# Fitting a minibinder to the strand edge of a BON domain-containing protein

An exposed β-strand poses a double chemical problem. Its backbone amides and carbonyls need hydrogen-bond partners in the right register, while its side chains, some oily and some charged, each need suitable surroundings. The target here, a bacterial BON domain-containing protein, offers such a strand to an 89-residue minibinder.

Target sequence: MVDDWTINVRVETELVKNWVDTKQIDFSTISGVVYIKGKLDFQLDVFVNPNEQDYFERKAMVEVEKLKRVERNIKKIPGVRAVKFELENWFKMGARWVKLKTQVIPGNK

Starting binder sequence: SIPLEDLPPKGSVVKGADGKEYTLNITAEDVIEIVHRVLEAIVDEIMREPSATYIRRVLRKGNLFEVTVKLRGDYDDITVKDVTELLNQ

Every structure and verdict below comes from computation, and none from measurement.

In the starting model, binder residues 76 to 82 pair backbone to backbone with target Lys99, Lys101, Gln103 and Ile105. The binder's N-terminal loop bonds to the same strand at target Thr102 and Val104, and its first helix lies over target Phe91 and Met93. Each variant is made from the template, meaning the best design so far, and is compared with it. All replacements are in the binder, and target residues are always identified as such.

## The binder's loops

### What follows from Leu4His in the N-terminal loop?

Prediction: The variant comes out ahead and becomes the template. Leu4 rests against target Glu88 and Thr102 and bonds to the latter's backbone. His4 keeps its interactions with target Thr102 but leaves the glutamate.

The helix contacts also shift. His36 gains a hydrogen bond to the backbone of target Glu88 and contact with target Leu100, while leaving target Glu86 and Phe91. Ile32 also leaves target Glu86, and farther along the chain the Gly73 backbone bonds to target Arg96. The benefit may lie in this resettling, since histidine itself finds no new partner.

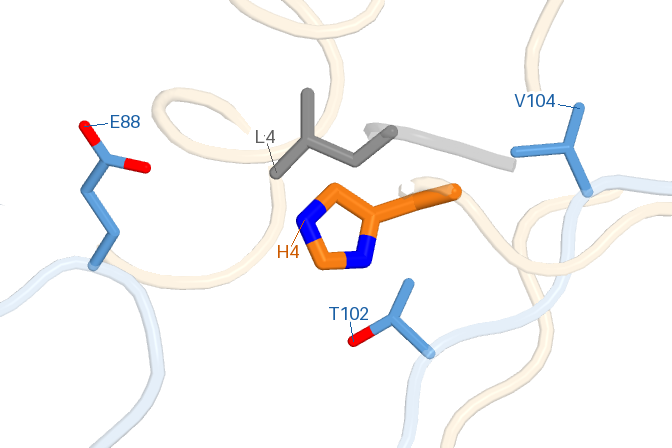
Leu4His beside target Glu88, Thr102 and Val104, with the old side chain in gray, the new one in orange and target residues in blue. Only one of the repeated predictions is pictured each time, with dashes for its possible hydrogen bonds; the description keeps to bonds found in a majority of the models.

### How does Glu49Asn, in the loop after the first helix, fare?

Prediction: It is predicted to bind worse, and the template stands. Neither side chain has a lasting contact with the target, yet His36 loses its bond to target Glu88 and Asp74 loses contact with target Ala60. Removing the charge may act indirectly, but the contacts do not show how.

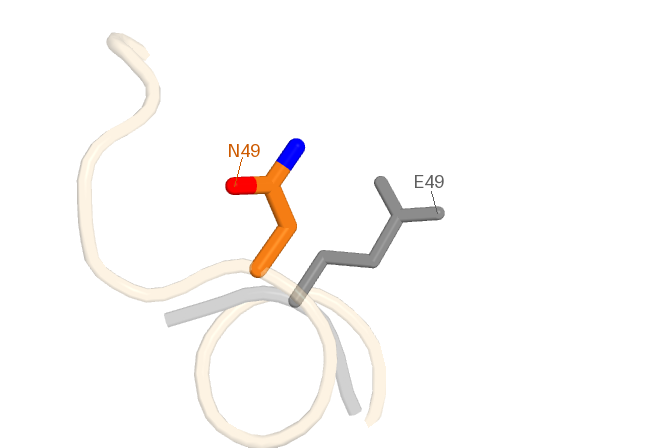
Glu49Asn, with no target residue near enough to be drawn.

## The pairing strand and its neighbor

### What happens when Ala17Asp in a loop accompanies Ile78Tyr in the pairing strand?

Prediction: The pair is predicted to destabilize the complex severely and is dropped. Ile78 lies against target Leu100 and Thr102, with backbone bonds to target Lys101 and Gln103. Tyr78 keeps the packing but loses the bond to target Lys101. Asp17 grazes target Ile105, where alanine had no stable contact, and Pro3 takes over from Ser1 in lying against target Gln103.

A bulky ring may distort the strand pairing, although the new charge at position 17 could also contribute.

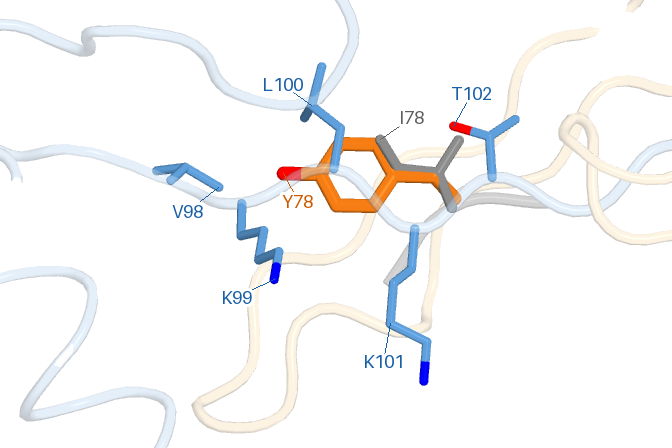
Ile78Tyr beside the target strand from Val98 to Thr102.

### And Ile78Leu together with the loop replacement Ile26Tyr?

Prediction: This variant falls far behind in the prediction and is set aside. In the template, Ile26 only brushes target Val104, while Ile78 covers target Leu100 and Thr102. The variant cannot be placed reliably on the target, so its contacts are unknown. Leucine lacks the β-branching that suits isoleucine to strands, and tyrosine adds bulk to the loop; either could be responsible.

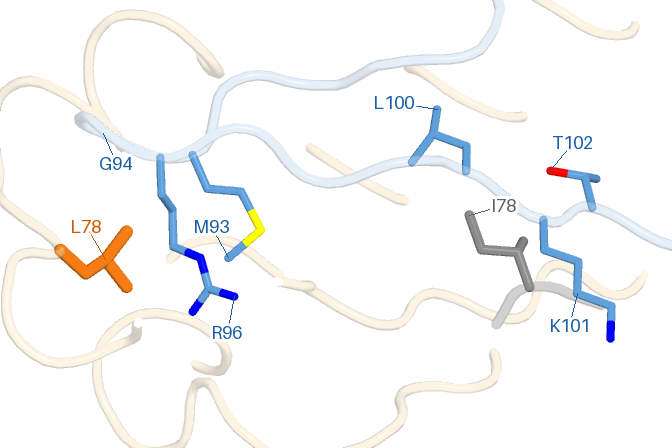
Ile78Leu, laid onto the template's pose, near target Met93, Leu100, Lys101 and Thr102.

### What does Arg72Lys do in the strand just before the pairing strand?

Prediction: It is predicted to be highly damaging, so arginine stays. Arg72 makes only glancing contact with target Glu57, and the lysine variant yields no trustworthy binding geometry. Both residues are positive, so charge alone seems insufficient. Arginine's broad, hydrogen-bonding guanidinium group may support the local structure, but its faint target contact does not explain so large an effect.

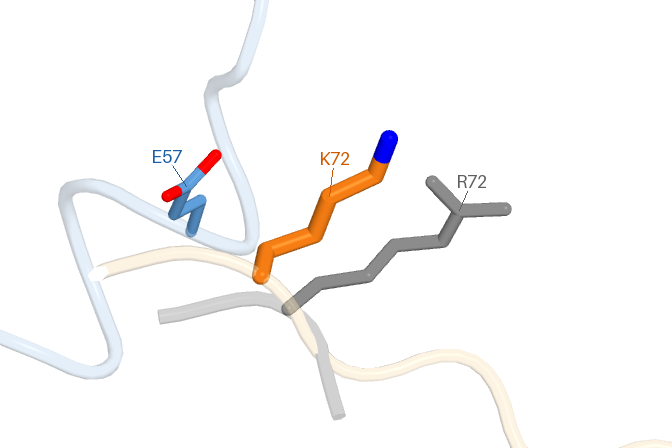
Arg72Lys, superimposed on the template's pose, with target Glu57.

### How do Pro3Ser in the N-terminal loop and Asp76Leu in the pairing strand fare together?

Prediction: They are predicted to stabilize the complex, and both join His4 in the template. Ser3, like proline, only skims target Thr102 and Gln103. Leu76, like aspartate, sits against target Val98 and Leu100 and bonds to the backbones of target Lys99 and Lys101. Elsewhere, Glu5 gains a salt bridge with target Lys39, and Leu71 meets target Met93.

Leucine plausibly suits its nonpolar neighbors better than a carboxylate, which is costly to remove from water. Serine may also loosen the loop, however, so the credit belongs to the pair.

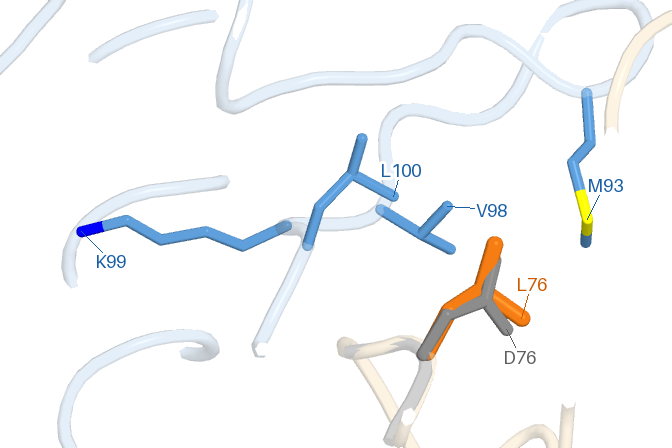
Asp76Leu among target Met93, Val98, Lys99 and Leu100.

## Around the target strand: loop, helix and sheet

### What comes of Ser3Tyr in the loop with Val43Met in the first helix?

Prediction: The pair is predicted to be tolerated, without a gain, and the template is unchanged. Tyr3 reaches target Lys101 and Gln103, making fuller contact than serine, while Met43 covers target Phe91 and Met93 as valine does. The salt bridge from Glu5 to target Lys39 disappears, as does a hydrogen bond from Tyr22 to target Asn108. Gains and losses may cancel.

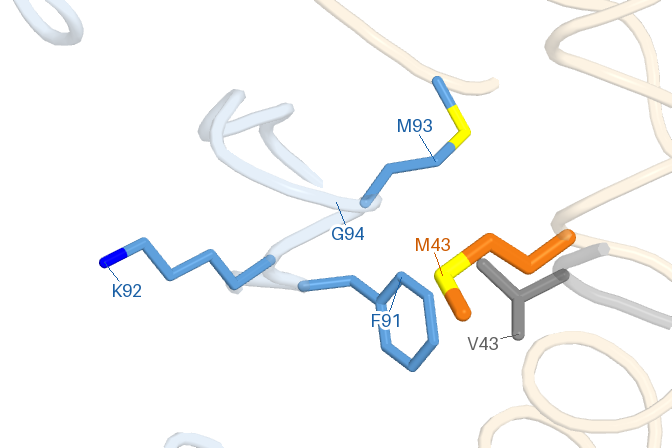
Val43Met beside target Phe91, Lys92, Met93 and Gly94.

### What about Glu5Asp in the loop with Val80Leu in the pairing strand?

Prediction: The variant comes out level in the prediction and is not adopted. The shorter Asp5 keeps the salt bridge with target Lys39 but no longer packs against it. Leu80 preserves valine's backbone bonds to target Gln103 and Ile105, and Tyr22 loses its bond to target Asn108. Retaining the charge and the strand register may be enough.

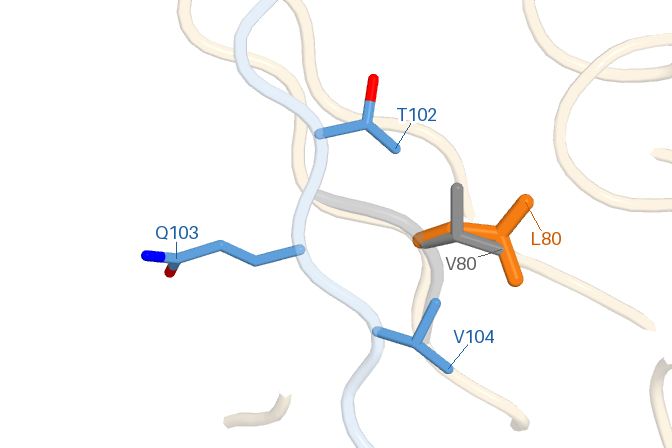
Val80Leu next to target Thr102, Gln103 and Val104.

### How does the complex respond to Leu7Trp in the loop and Ile78Asn in the strand?

Prediction: The variant is predicted to bind far worse and is discarded. In the template, Leu7 leans on target Val104 and Ile78 on target Leu100 and Thr102; the variant has no dependable arrangement to compare. Tryptophan may crowd the loop, while asparagine puts a polar amide where a hydrocarbon sat. Position 78 is common to three large setbacks, which casts suspicion on changing it, but each involves a second replacement.

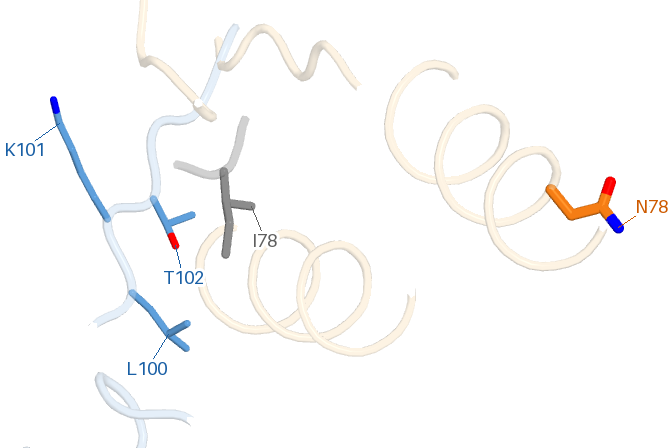
Ile78Asn, overlaid on the template's pose, with target Leu100, Lys101 and Thr102.

### What is the effect of Asp30Glu and Val31Ala in the first helix?

Prediction: Predicted binding is about the same, so the template remains. Neither acid at position 30 engages the target steadily. Val31 rests on target Val104, which the smaller alanine scarcely reaches. New hydrogen bonds link His4 to target Thr102, Thr23 to target Gly107, and Glu85 to target Asn108, which loses its bond with Tyr22. These may offset the reduced packing.

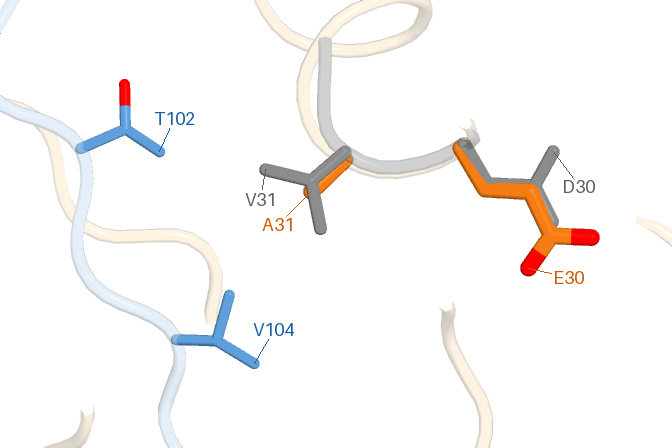
Val31Ala and Asp30Glu with target Thr102 and Val104.

### Where do Val80Leu and Asp82Ser, both in the pairing strand, leave the design?

Prediction: Together they are predicted to be neutral, and neither is kept. Leu80 again holds the backbone bonds to target Gln103 and Ile105. Asp82 bonds to the backbone of target Ile105 and contacts target Pro106 and Gly107, whereas Ser82 only grazes this region. Ile2 gains contact with target Pro106, and Tyr22 loses its bond to target Asn108. This end of the pairing apparently can loosen at little cost.

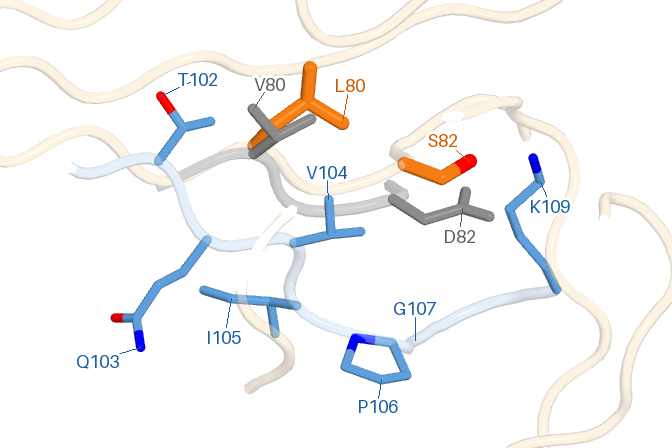
Val80Leu and Asp82Ser along target Thr102 to Gly107, with target Lys109.

## The N-terminal loop

### What does His4Leu, restoring the starting residue, do now?

Prediction: The reversal is predicted to be tolerated, with no clear change, and His4 stays. Both residues touch target Thr102 and bond to its backbone. Histidine's earlier advantage therefore seems to depend on context, and may fade once Ser3 and Leu76 are present.

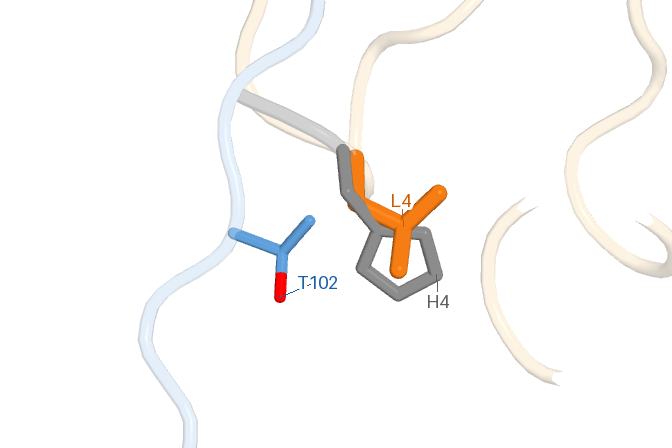
His4Leu beside target Thr102.

### What happens when Glu5Asn removes a charge from this loop?

Prediction: The variant comes out neither ahead nor behind in the prediction, so Glu5 remains. Asparagine exchanges the salt bridge and packing with target Lys39 for a hydrogen bond. His4 adds a bond to the backbone of target Thr102, while Tyr22 loses its bond to target Asn108. A neutral polar partner appears adequate for this lysine.

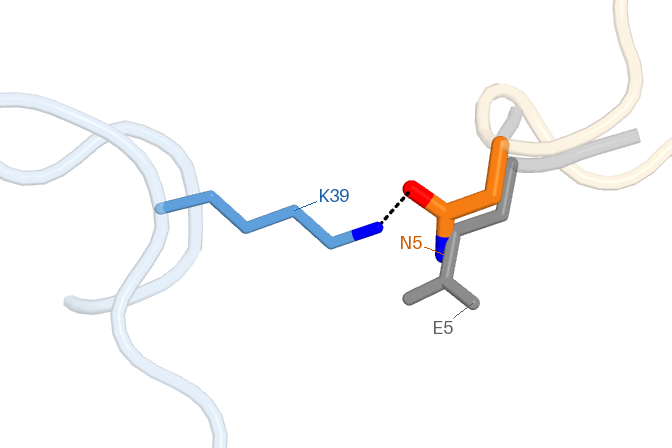
Glu5Asn with target Lys39.

## The helices and the adjoining strand

### How does Ile46Leu in the first helix compare?

Prediction: It is predicted to bind about equally well and is not carried forward. Either isomer lies against target Met93. Met47 gains contact with target Gly94, while Leu71 leaves target Met93. The flexible methionine probably accommodates either nonpolar shape.

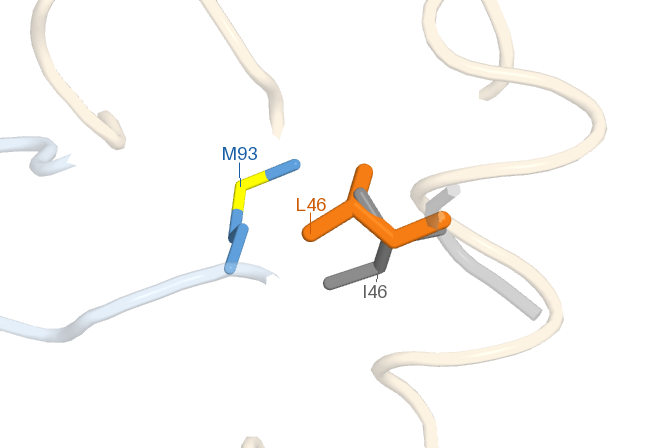
Ile46Leu beside target Met93.

### What follows from Thr84Ser in the second helix?

Prediction: Predicted stability is essentially unchanged, and the template keeps threonine. Neither residue makes a persistent target contact, so the missing methyl group probably matters little to the interface.

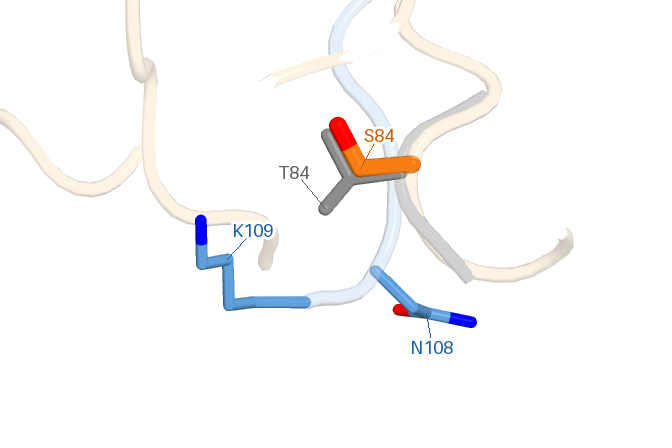
Thr84Ser with target Asn108 and Lys109.

### What results from His36Lys in the first helix with Leu76Ile in the pairing strand?

Prediction: The pair is predicted to be tolerated but brings no advantage, leaving the template in place. His36 bonds to the backbones of target Leu87 and Glu88 and touches target Leu100; Lys36 has no settled partner. Ile76 keeps leucine's packing against target Val98 and Leu100, along with its backbone bonds. Either the histidine contacts are dispensable or isoleucine compensates for them.

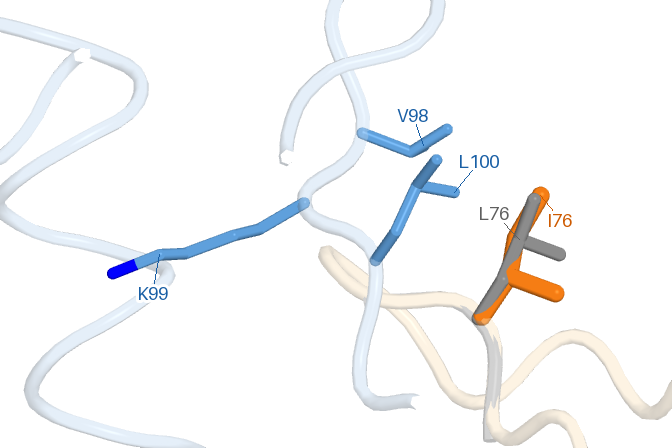
Leu76Ile beside target Val98, Lys99 and Leu100.

## The whole interface

The best design carries Pro3Ser, Leu4His and Asp76Leu. It is predicted to bind far better than the starting design, with a confidently modelled interface.

Final binder sequence: SISHEDLPPKGSVVKGADGKEYTLNITAEDVIEIVHRVLEAIVDEIMREPSATYIRRVLRKGNLFEVTVKLRGDYLDITVKDVTELLNQ

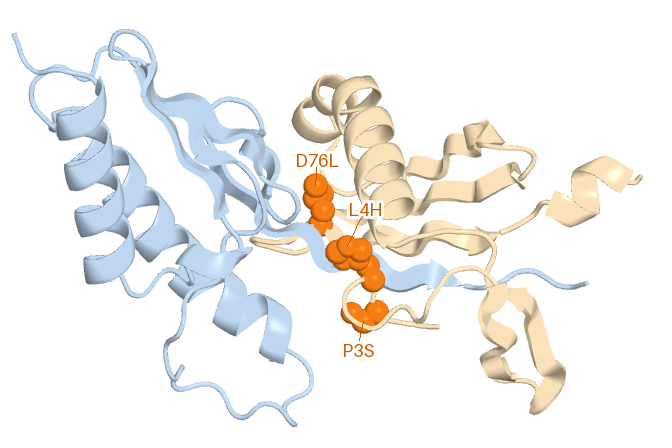
The final complex, with the target in pale blue, the binder in pale orange and the Pro3Ser, Leu4His and Asp76Leu side chains as orange spheres.

The predictions favor a binder that pairs with both edges of the target strand, using the backbone of positions 76, 78 and 80 on one side and 2 and 4 on the other. They favor leucine or isoleucine at 76 against target Val98 and Leu100, and isoleucine at 78 against target Leu100 and Thr102, although both lessons rest on paired replacements. Nonpolar helix residues at 39, 43, 46 and 47 cover the patch formed by target Phe91 and Met93. Asp74 forms a salt bridge with target Arg96, and either an acid or an amide at position 5 serves target Lys39.

Positions 3, 4, 46, 80, 82 and 84 accept some variation. The predictions disfavor Arg72Lys and Glu49Asn, despite their scant target contact, and every combination tried that replaces Ile78.